Side-chain replacements in a minibinder against Pinibacter acyl-CoA thioesterase

The target was acyl-CoA thioesterase from Pinibacter.

Target sequence: MQEPVGDVYAHTIAVEANDIDELGHVNNIVYVRWVQEAAAAHWNYLADEETKRENAWVVVRHEIDYLSPALISDDVVAKTWVGESGGAKSVRYVDVCSATGKIFAKAKTTWCLLSAQNMRPKRIDEKMLAVLFKK

Starting minibinder sequence: HFNFKLPSFFFFFLLDYLKAREKMGGSDDEDDDMRAIDEELQRFYALVEEVMAAYGGAGALSPEEIQYRAQLLLEERERQQ

Predicted structure:
Amino acid sequence: MQEPVGDVYAHTIAVEANDIDELGHVNNIVYVRWVQEAAAAHWNYLADEETKRENAWVVVRHEIDYLSPALISDDVVAKTWVGESGGAKSVRYVDVCSATGKIFAKAKTTWCLLSAQNMRPKRIDEKMLAVLFKK
Amino acid sequence: HFNFKLPSFFFFFLLDYLKAREKMGGSDDEDDDMRAIDEELQRFYALVEEVMAAYGGAGALSPEEIQYRAQLLLEERERQQ
Repeated sequence: MQEPVGDVYAHTIAVEANDIDELGHVNNIVYVRWVQEAAAAHWNYLADEETKRENAWVVVRHEIDYLSPALISDDVVAKTWVGESGGAKSVRYVDVCSATGKIFAKAKTTWCLLSAQNMRPKRIDEKMLAVLFKK
Repeated sequence: HFNFKLPSFFFFFLLDYLKAREKMGGSDDEDDDMRAIDEELQRFYALVEEVMAAYGGAGALSPEEIQYRAQLLLEERERQQ
């Protein structure tokens, strides 16, 4: 079950001509970019400048279901929220949708927290959980 | 252009990551869980470097294409073990 357990962040996406394949559909690889952009936008919203300077995130794994093709004419929104987080890893969900609620793709991305000082994994502590869940 | 061009630390920073790790050297004061995750990351980002080399360097493919292909290689190699 991928229901949101925290605040859902909406990230507006502009579909561009370069995103479109020969069939007029958004290329599947573009959804990967959108998923990462939505995660970055949400992190930028959640974290203050000090937190952003001290921490970095890297992708461990993307799991994406491509459910319906988006078109250049679509108004696209990526809705994202943080899920299970522990150790040094945090799971993030992204639903890529139309403005009317049609789901184009559903993504589960595993991110790893790094110290920006030495680029090694660091444990997600209670302070970081408060940032991720906006407490 | 709200938050579409974030620093490399958040999205793709293979060379910066590897350089930072090399300069910092190894450390034995990390716990076993963090060390295991670190080794997992190093394996994945080694595949990122491999994809970049196969396609003529970083500029030949978009960052997301490189990462996606590296993930496919990782999954394929794990199935063979």

All structures and outcomes described here were computed from predictions of the binding interface, and none was measured.

1. The first round combined Leu6→Phe, Asp16→Gln, Phe44→Lys and Glu75→Asp in the binder, and predicted affinity rose above that of the starting design. In helix 2, Phe44 had only grazed target Val59, whereas Lys44 hydrogen-bonded to the backbone of target Val60. Gln16 brushed target Met119, Asp75 preserved the salt bridge to target Arg61, and loop position 6 still had no stable partner. The new hydrogen bond was a plausible contributor, though its effect was not isolated. All four replacements were carried forward.

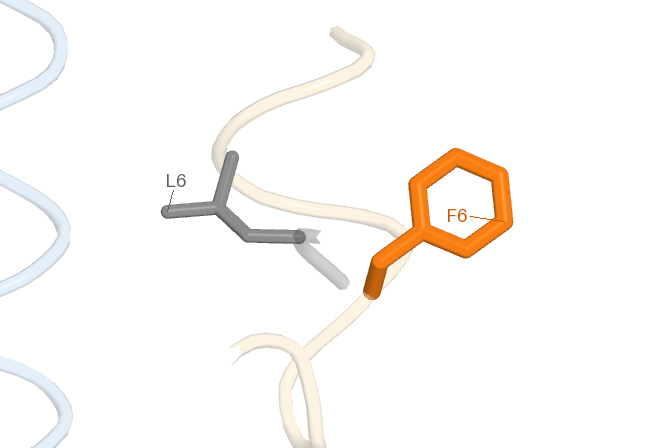
Leu6→Phe, with the old binder laid onto the new pose, the old side chain gray and the new one orange; target residues, blue elsewhere, are too distant to appear. Throughout, dashed lines are the polar contacts of just the one model drawn; some don't hold up in repeat predictions, and the text doesn't count them.

2. The Ala20→Gln variant was predicted to lose affinity against the best design so far. Either side chain at this helix 1 position rested on target Met119, but with glutamine, binder Phe10 left target Ala40 and Trp111, and binder Tyr45 lost its hydrogen bond to the backbone of target Val59. The longer residue may have disturbed the fit more than new contacts elsewhere could repay. Ala20 stayed.

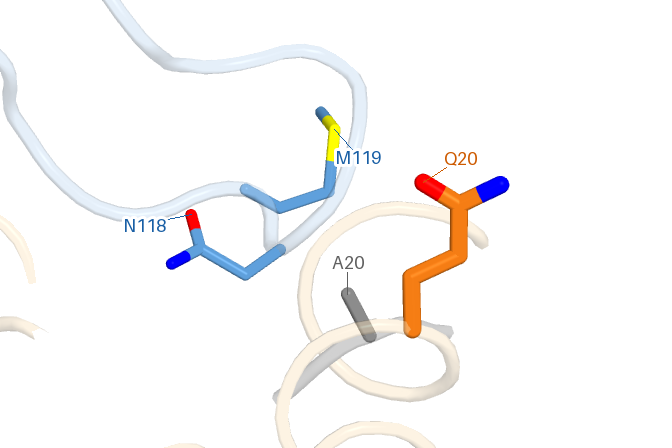
Ala20→Gln beside target Asn118 and Met119.

3. Relative to the best design so far, Gln67→Glu seemed to favor complex formation in the model. Both residues, in helix 3, only skimmed target Val32, Gln36, Val59 and His62. Elsewhere, binder Phe9 settled against target Trp43, binder Gln16 against target Met119, and binder Lys44 switched its hydrogen bond from the backbone of target Val60 to that of Val59. Direct contacts explained little, but a negative charge may have suited a surface carrying target Arg33 and Arg61. Glu67 was kept.

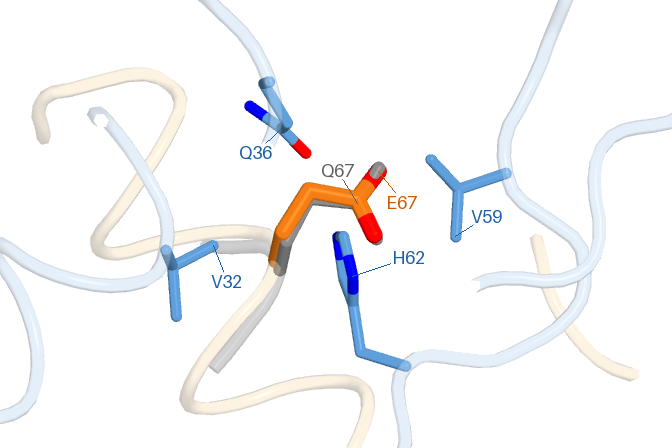
Gln67→Glu with target Val32, Gln36, Val59 and His62.

4. With Met34→Ile and Gln71→Tyr, predicted affinity sank far below that of the best design so far. Binder Met34 had nestled among target Gly87, Ala88, Pro121, Lys122 and Arg123, while binder Gln71 had hydrogen-bonded to the backbone of target His62. The variant could not be placed reliably, so its contacts were unknown and the loss could not be apportioned. Neither replacement was kept.

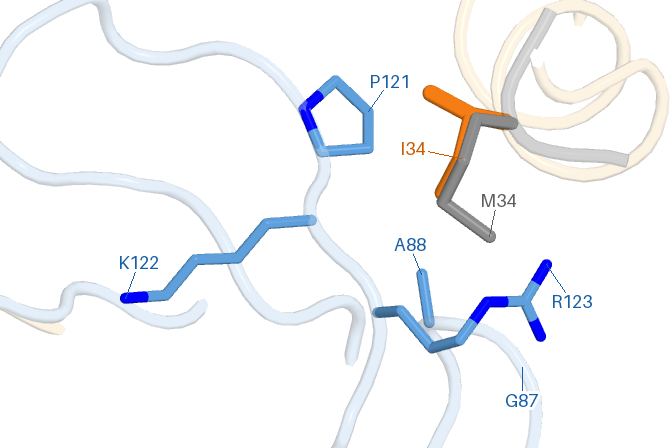
Met34→Ile with target Gly87, Ala88, Pro121, Lys122 and Arg123.

5. The Leu18→Gln variant was predicted to keep about the same affinity. Neither residue at this helix 1 position engaged the target consistently. The binder nevertheless shifted: among other changes, its Phe10 traded target Ala39 and Ala40 for Lys52 and a backbone hydrogen bond with Trp57. Gains and losses apparently balanced, and Leu18 stayed.

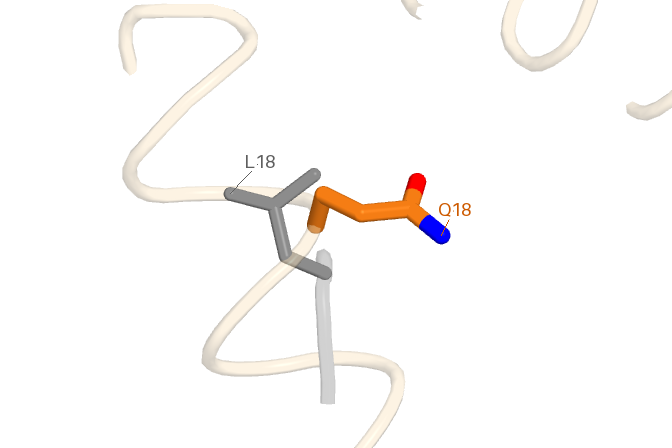
Leu18→Gln, with no target residue near enough to be drawn.

6. Ala20→Gln, now made on the design containing Glu67, was predicted to disfavor complex formation. Gln20 again lay against target Met119, and binder Tyr45 again lost its hydrogen bond. Binder Gln16 also left Met119, while binder Arg21 came close to the like charge of target Arg120. The same result in two backgrounds suggested that this spot suited a small side chain, and Ala20 was retained.

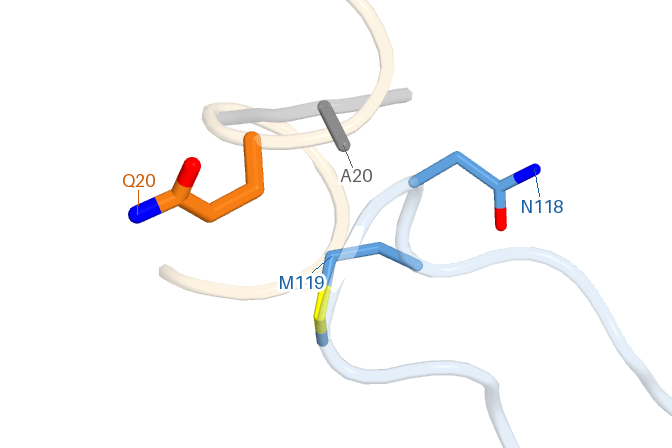
Ala20→Gln next to target Asn118 and Met119.

7. With Gln71→Tyr alone, computed affinity fell far below that of the best design so far. In helix 3, glutamine had lain against target Arg61 and His62 and hydrogen-bonded to the His62 backbone. Tyrosine contacted target Val59, Val60 and His62 without that bond, and binder Lys44 lost its own bond to target Val59. A bulky ring seemed a poor substitute for an amide that could pair with this strand's backbone. The replacement was rejected, and it could by itself have accounted for the loss in round 4.

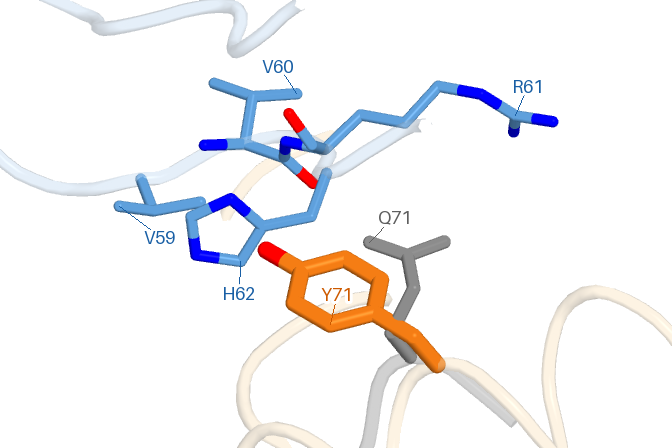
Gln71→Tyr with target Val59, Val60, Arg61 and His62.

8. The variant carrying Lys44→Glu, Glu65→Val, Tyr68→His and Gln71→Val was predicted to lose a great deal of affinity. Binder Lys44 and Gln71 had bonded to the target backbone at Val59 and His62, binder Glu65 had touched target Ile29, and binder Tyr68 had covered target Ile29 and Val32. No dependable arrangement emerged for the new complex. Removing both hydrogen-bonding side chains was a possible cause, and the whole set was dropped.

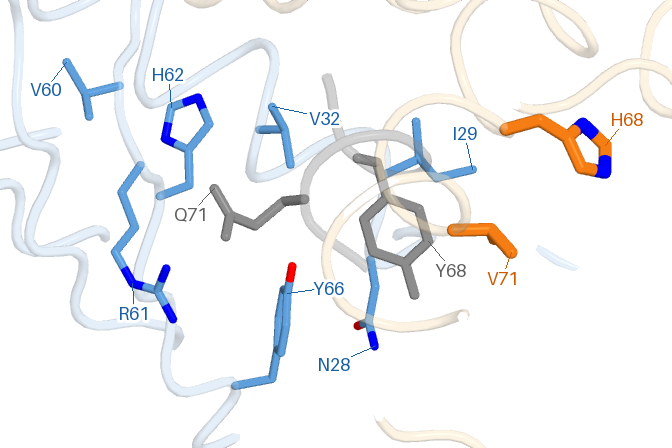
Tyr68→His and Gln71→Val, overlaid on the earlier pose, near target Asn28, Ile29, Val32, Arg61 and His62.

9. Relative to the best design so far, Phe13→Val, Asp31→Tyr, Lys44→Phe and Glu64→Gln together seemed to strongly disfavor the modelled complex. Binder Asp31 and Glu64 had formed salt bridges with target Arg123 and Arg33, binder Phe13 had leaned on target Ala56, and binder Lys44 had bonded to target Val59. The variant's placement was too uncertain to interpret, although neutral residues could not have preserved those salt bridges. None of the replacements went forward.

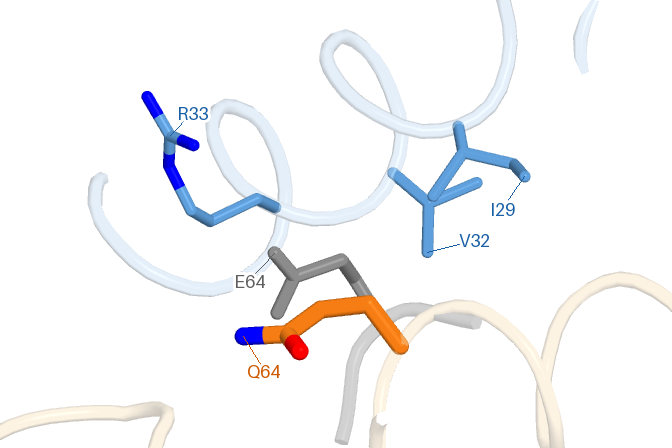
Glu64→Gln with target Ile29, Val32 and Arg33.

10. With Asp38→Tyr and Glu67→Tyr, expected affinity dropped far below that of the best design so far. Tyr38, in helix 2, stayed against target Pro121 but gave up aspartate's salt bridge to target Arg120. Tyr67 gained contacts with target Val59, Arg61 and His62, including a hydrogen bond to the His62 backbone, yet the binder shifted and its Phe9 and Phe10 lost contacts. Added aromatic surface apparently could not make up for two lost acids and a disturbed loop. Both replacements were discarded.

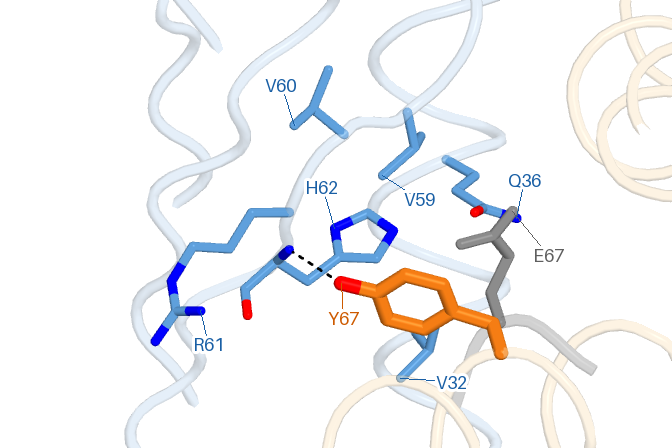
Glu67→Tyr with target Val32, Gln36 and Val59 through His62.

11. The variant with Ala20→Leu, Glu40→Asp, Tyr45→His and Leu74→Phe was predicted to lose much affinity. The shorter Asp40 lacked glutamate's salt bridge to target Lys89, and His45 kept neither tyrosine's contacts with target Val58 and Val59 nor its hydrogen bond. Leu20 only brushed target Met119, while Phe74 gained contact with target Arg61 and the binder changed position. A looser fit along helix 2 was a reasonable explanation, though no replacement was isolated. The set was rejected.

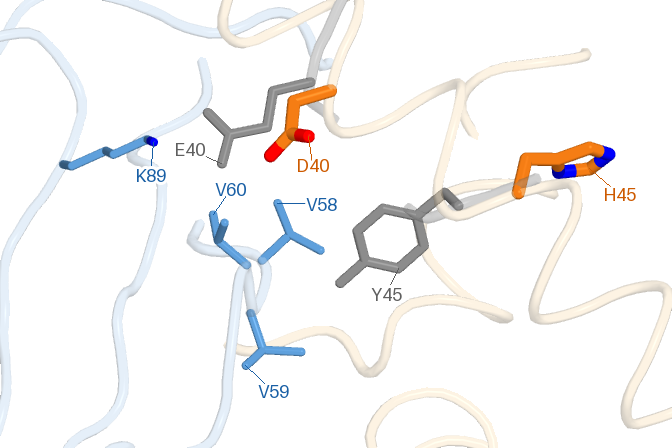
Glu40→Asp and Tyr45→His with target Val58, Val59, Val60 and Lys89.

12. Compared with the best design so far, Glu67→Arg was predicted to strongly disfavor complex formation. Glutamate had made only glancing contacts, and the arginine variant had no trustworthy placement. A long, positive side chain might have been crowded here or repelled by target Arg33 and Arg61. Charge would fit the order of the single replacements, with glutamate ahead of glutamine and arginine far behind glutamate. Glu67 stayed.

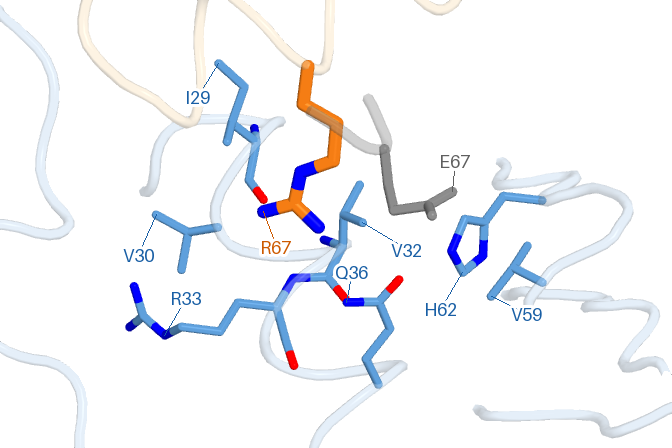
Glu67→Arg, overlaid on the earlier pose, near target Val32, Arg33, Gln36, Val59 and His62.

13. With Tyr17→Trp and Glu78→Val, modelled affinity sank far below that of the best design so far. Tyr17, in helix 1, had covered target Val58, Leu114 and Met119. Tryptophan kept Leu114 and hydrogen-bonded to the Met119 backbone, but lost Val58 as the binder shifted. Val78 could not replace glutamate's salt bridge to target Arg61. Either the larger ring or the missing charge could have been responsible, and neither replacement was kept.

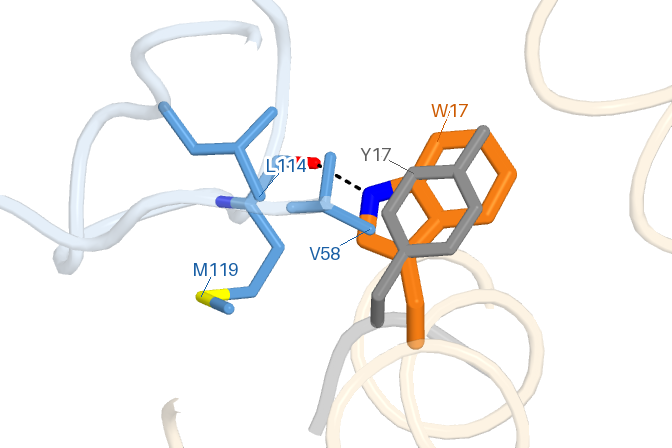
Tyr17→Trp with target Val58, Leu114 and Met119.

14. The Phe13→Leu and Glu64→Asp variant was predicted to lose affinity. Leu13 gave up phenylalanine's contact with target Ala56. Asp64 still touched target Arg33 and hydrogen-bonded to target Gln36, but lost the Arg33 salt bridge and the contacts with target Ile29 and Val32. The shorter acid may have lacked the necessary reach, although Leu13 could also have contributed. The pair was set aside.

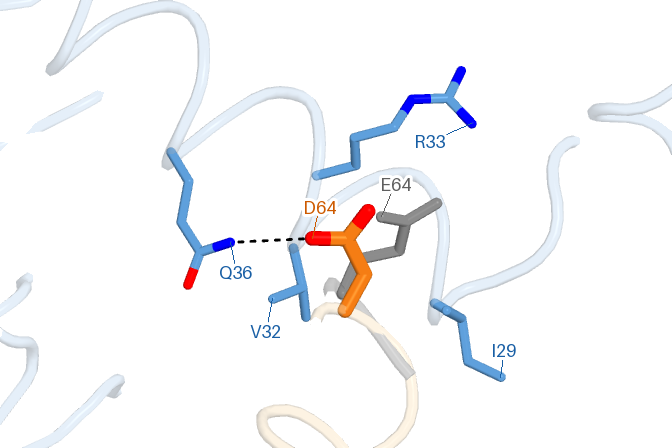
Glu64→Asp with target Ile29, Val32, Arg33 and Gln36.

15. Relative to the best design so far, Phe13→Ala with Gly26→Pro seemed to favor the predicted complex. Where Phe13 had leaned on target Ala56, Ala13 formed a backbone-to-backbone hydrogen bond with target Trp57. Binder Phe11 took over target Ala39, Ala40 and Trp43 from binder Phe9 and Phe10, while Pro26 merely grazed target Arg120. Alanine may have let the main chain approach the target strand, and proline may have stiffened its loop, but their effects were not separated. Both were carried forward.

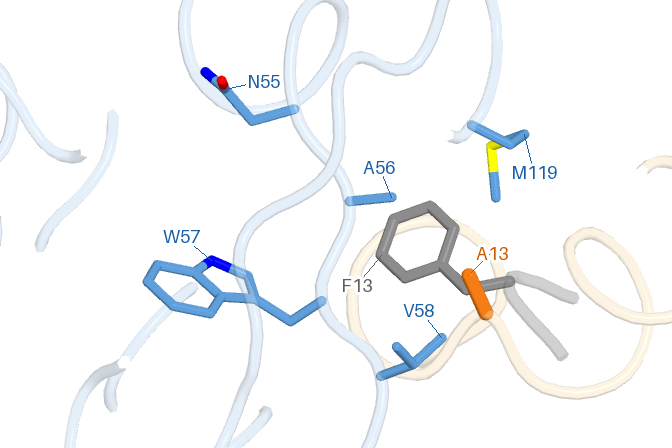
Phe13→Ala with target Asn55, Ala56, Trp57, Val58 and Met119.

16. With Lys23→Ala and Ile37→Val, predicted affinity stayed about level with that of the best design so far. Binder position 23 had no lasting contact either way. Val37, in helix 2, kept target Ala88 and Pro121 but lost Lys89, while binder Gln16 gained contact with target Met119. The smaller hydrophobic residue seemed tolerated in this pairing, but neither replacement was adopted.

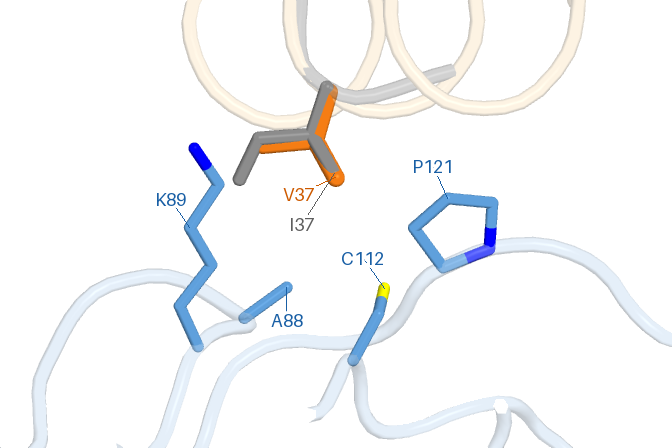
Ile37→Val with target Ala88, Lys89, Cys112 and Pro121.

The best design overall came from round 15 and carried Leu6→Phe, Phe13→Ala, Asp16→Gln, Gly26→Pro, Phe44→Lys, Gln67→Glu and Glu75→Asp. Its interface was confidently modelled, and it was predicted to bind far better than the start.

Final sequence: HFNFKFPSFFFFALLQYLKAREKMGPSDDEDDDMRAIDEELQRKYALVEEVMAAYGGAGALSPEEIEYRAQLLLDERERQQ

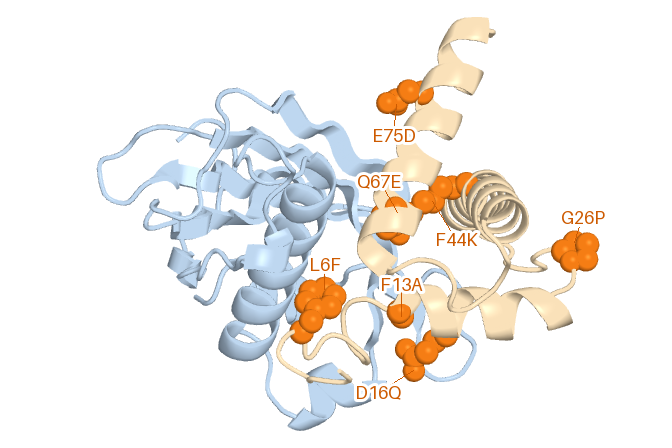
The final complex, with the target pale blue, the binder pale orange and side chains that differ from the start as orange spheres.

The predictions favored a binder that hydrogen-bonded along the target's strand backbone: the main chain of binder Phe11 and Ala13 to Trp57, binder Lys44 and Tyr45 to Val59, and binder Gln71 to His62. Hydrophobic packing surrounded these bonds, with binder Phe11 and Phe12 against target Trp111, binder Tyr17 and Leu41 against target Val58, binder Met34 and Ile37 around target Pro121, and binder Tyr68 over target Ile29 and Val32. Acids answered the target's basic residues, pairing binder Asp31, Asp38, Glu40 and Glu64 with target Arg123, Arg120, Lys89 and Arg33 respectively, and binder Asp75 and Glu78 with target Arg61.

The clearest predicted preferences came from single replacements in the binder: alanine over glutamine at 20, glutamate over glutamine or arginine at 67, and glutamine over tyrosine at 71. Combined replacements argued, less firmly, for a small residue at 13 and against shortening or neutralizing the acids at 40 and 64, removing the other salt bridges, or giving up Tyr17, Lys44 or Tyr45.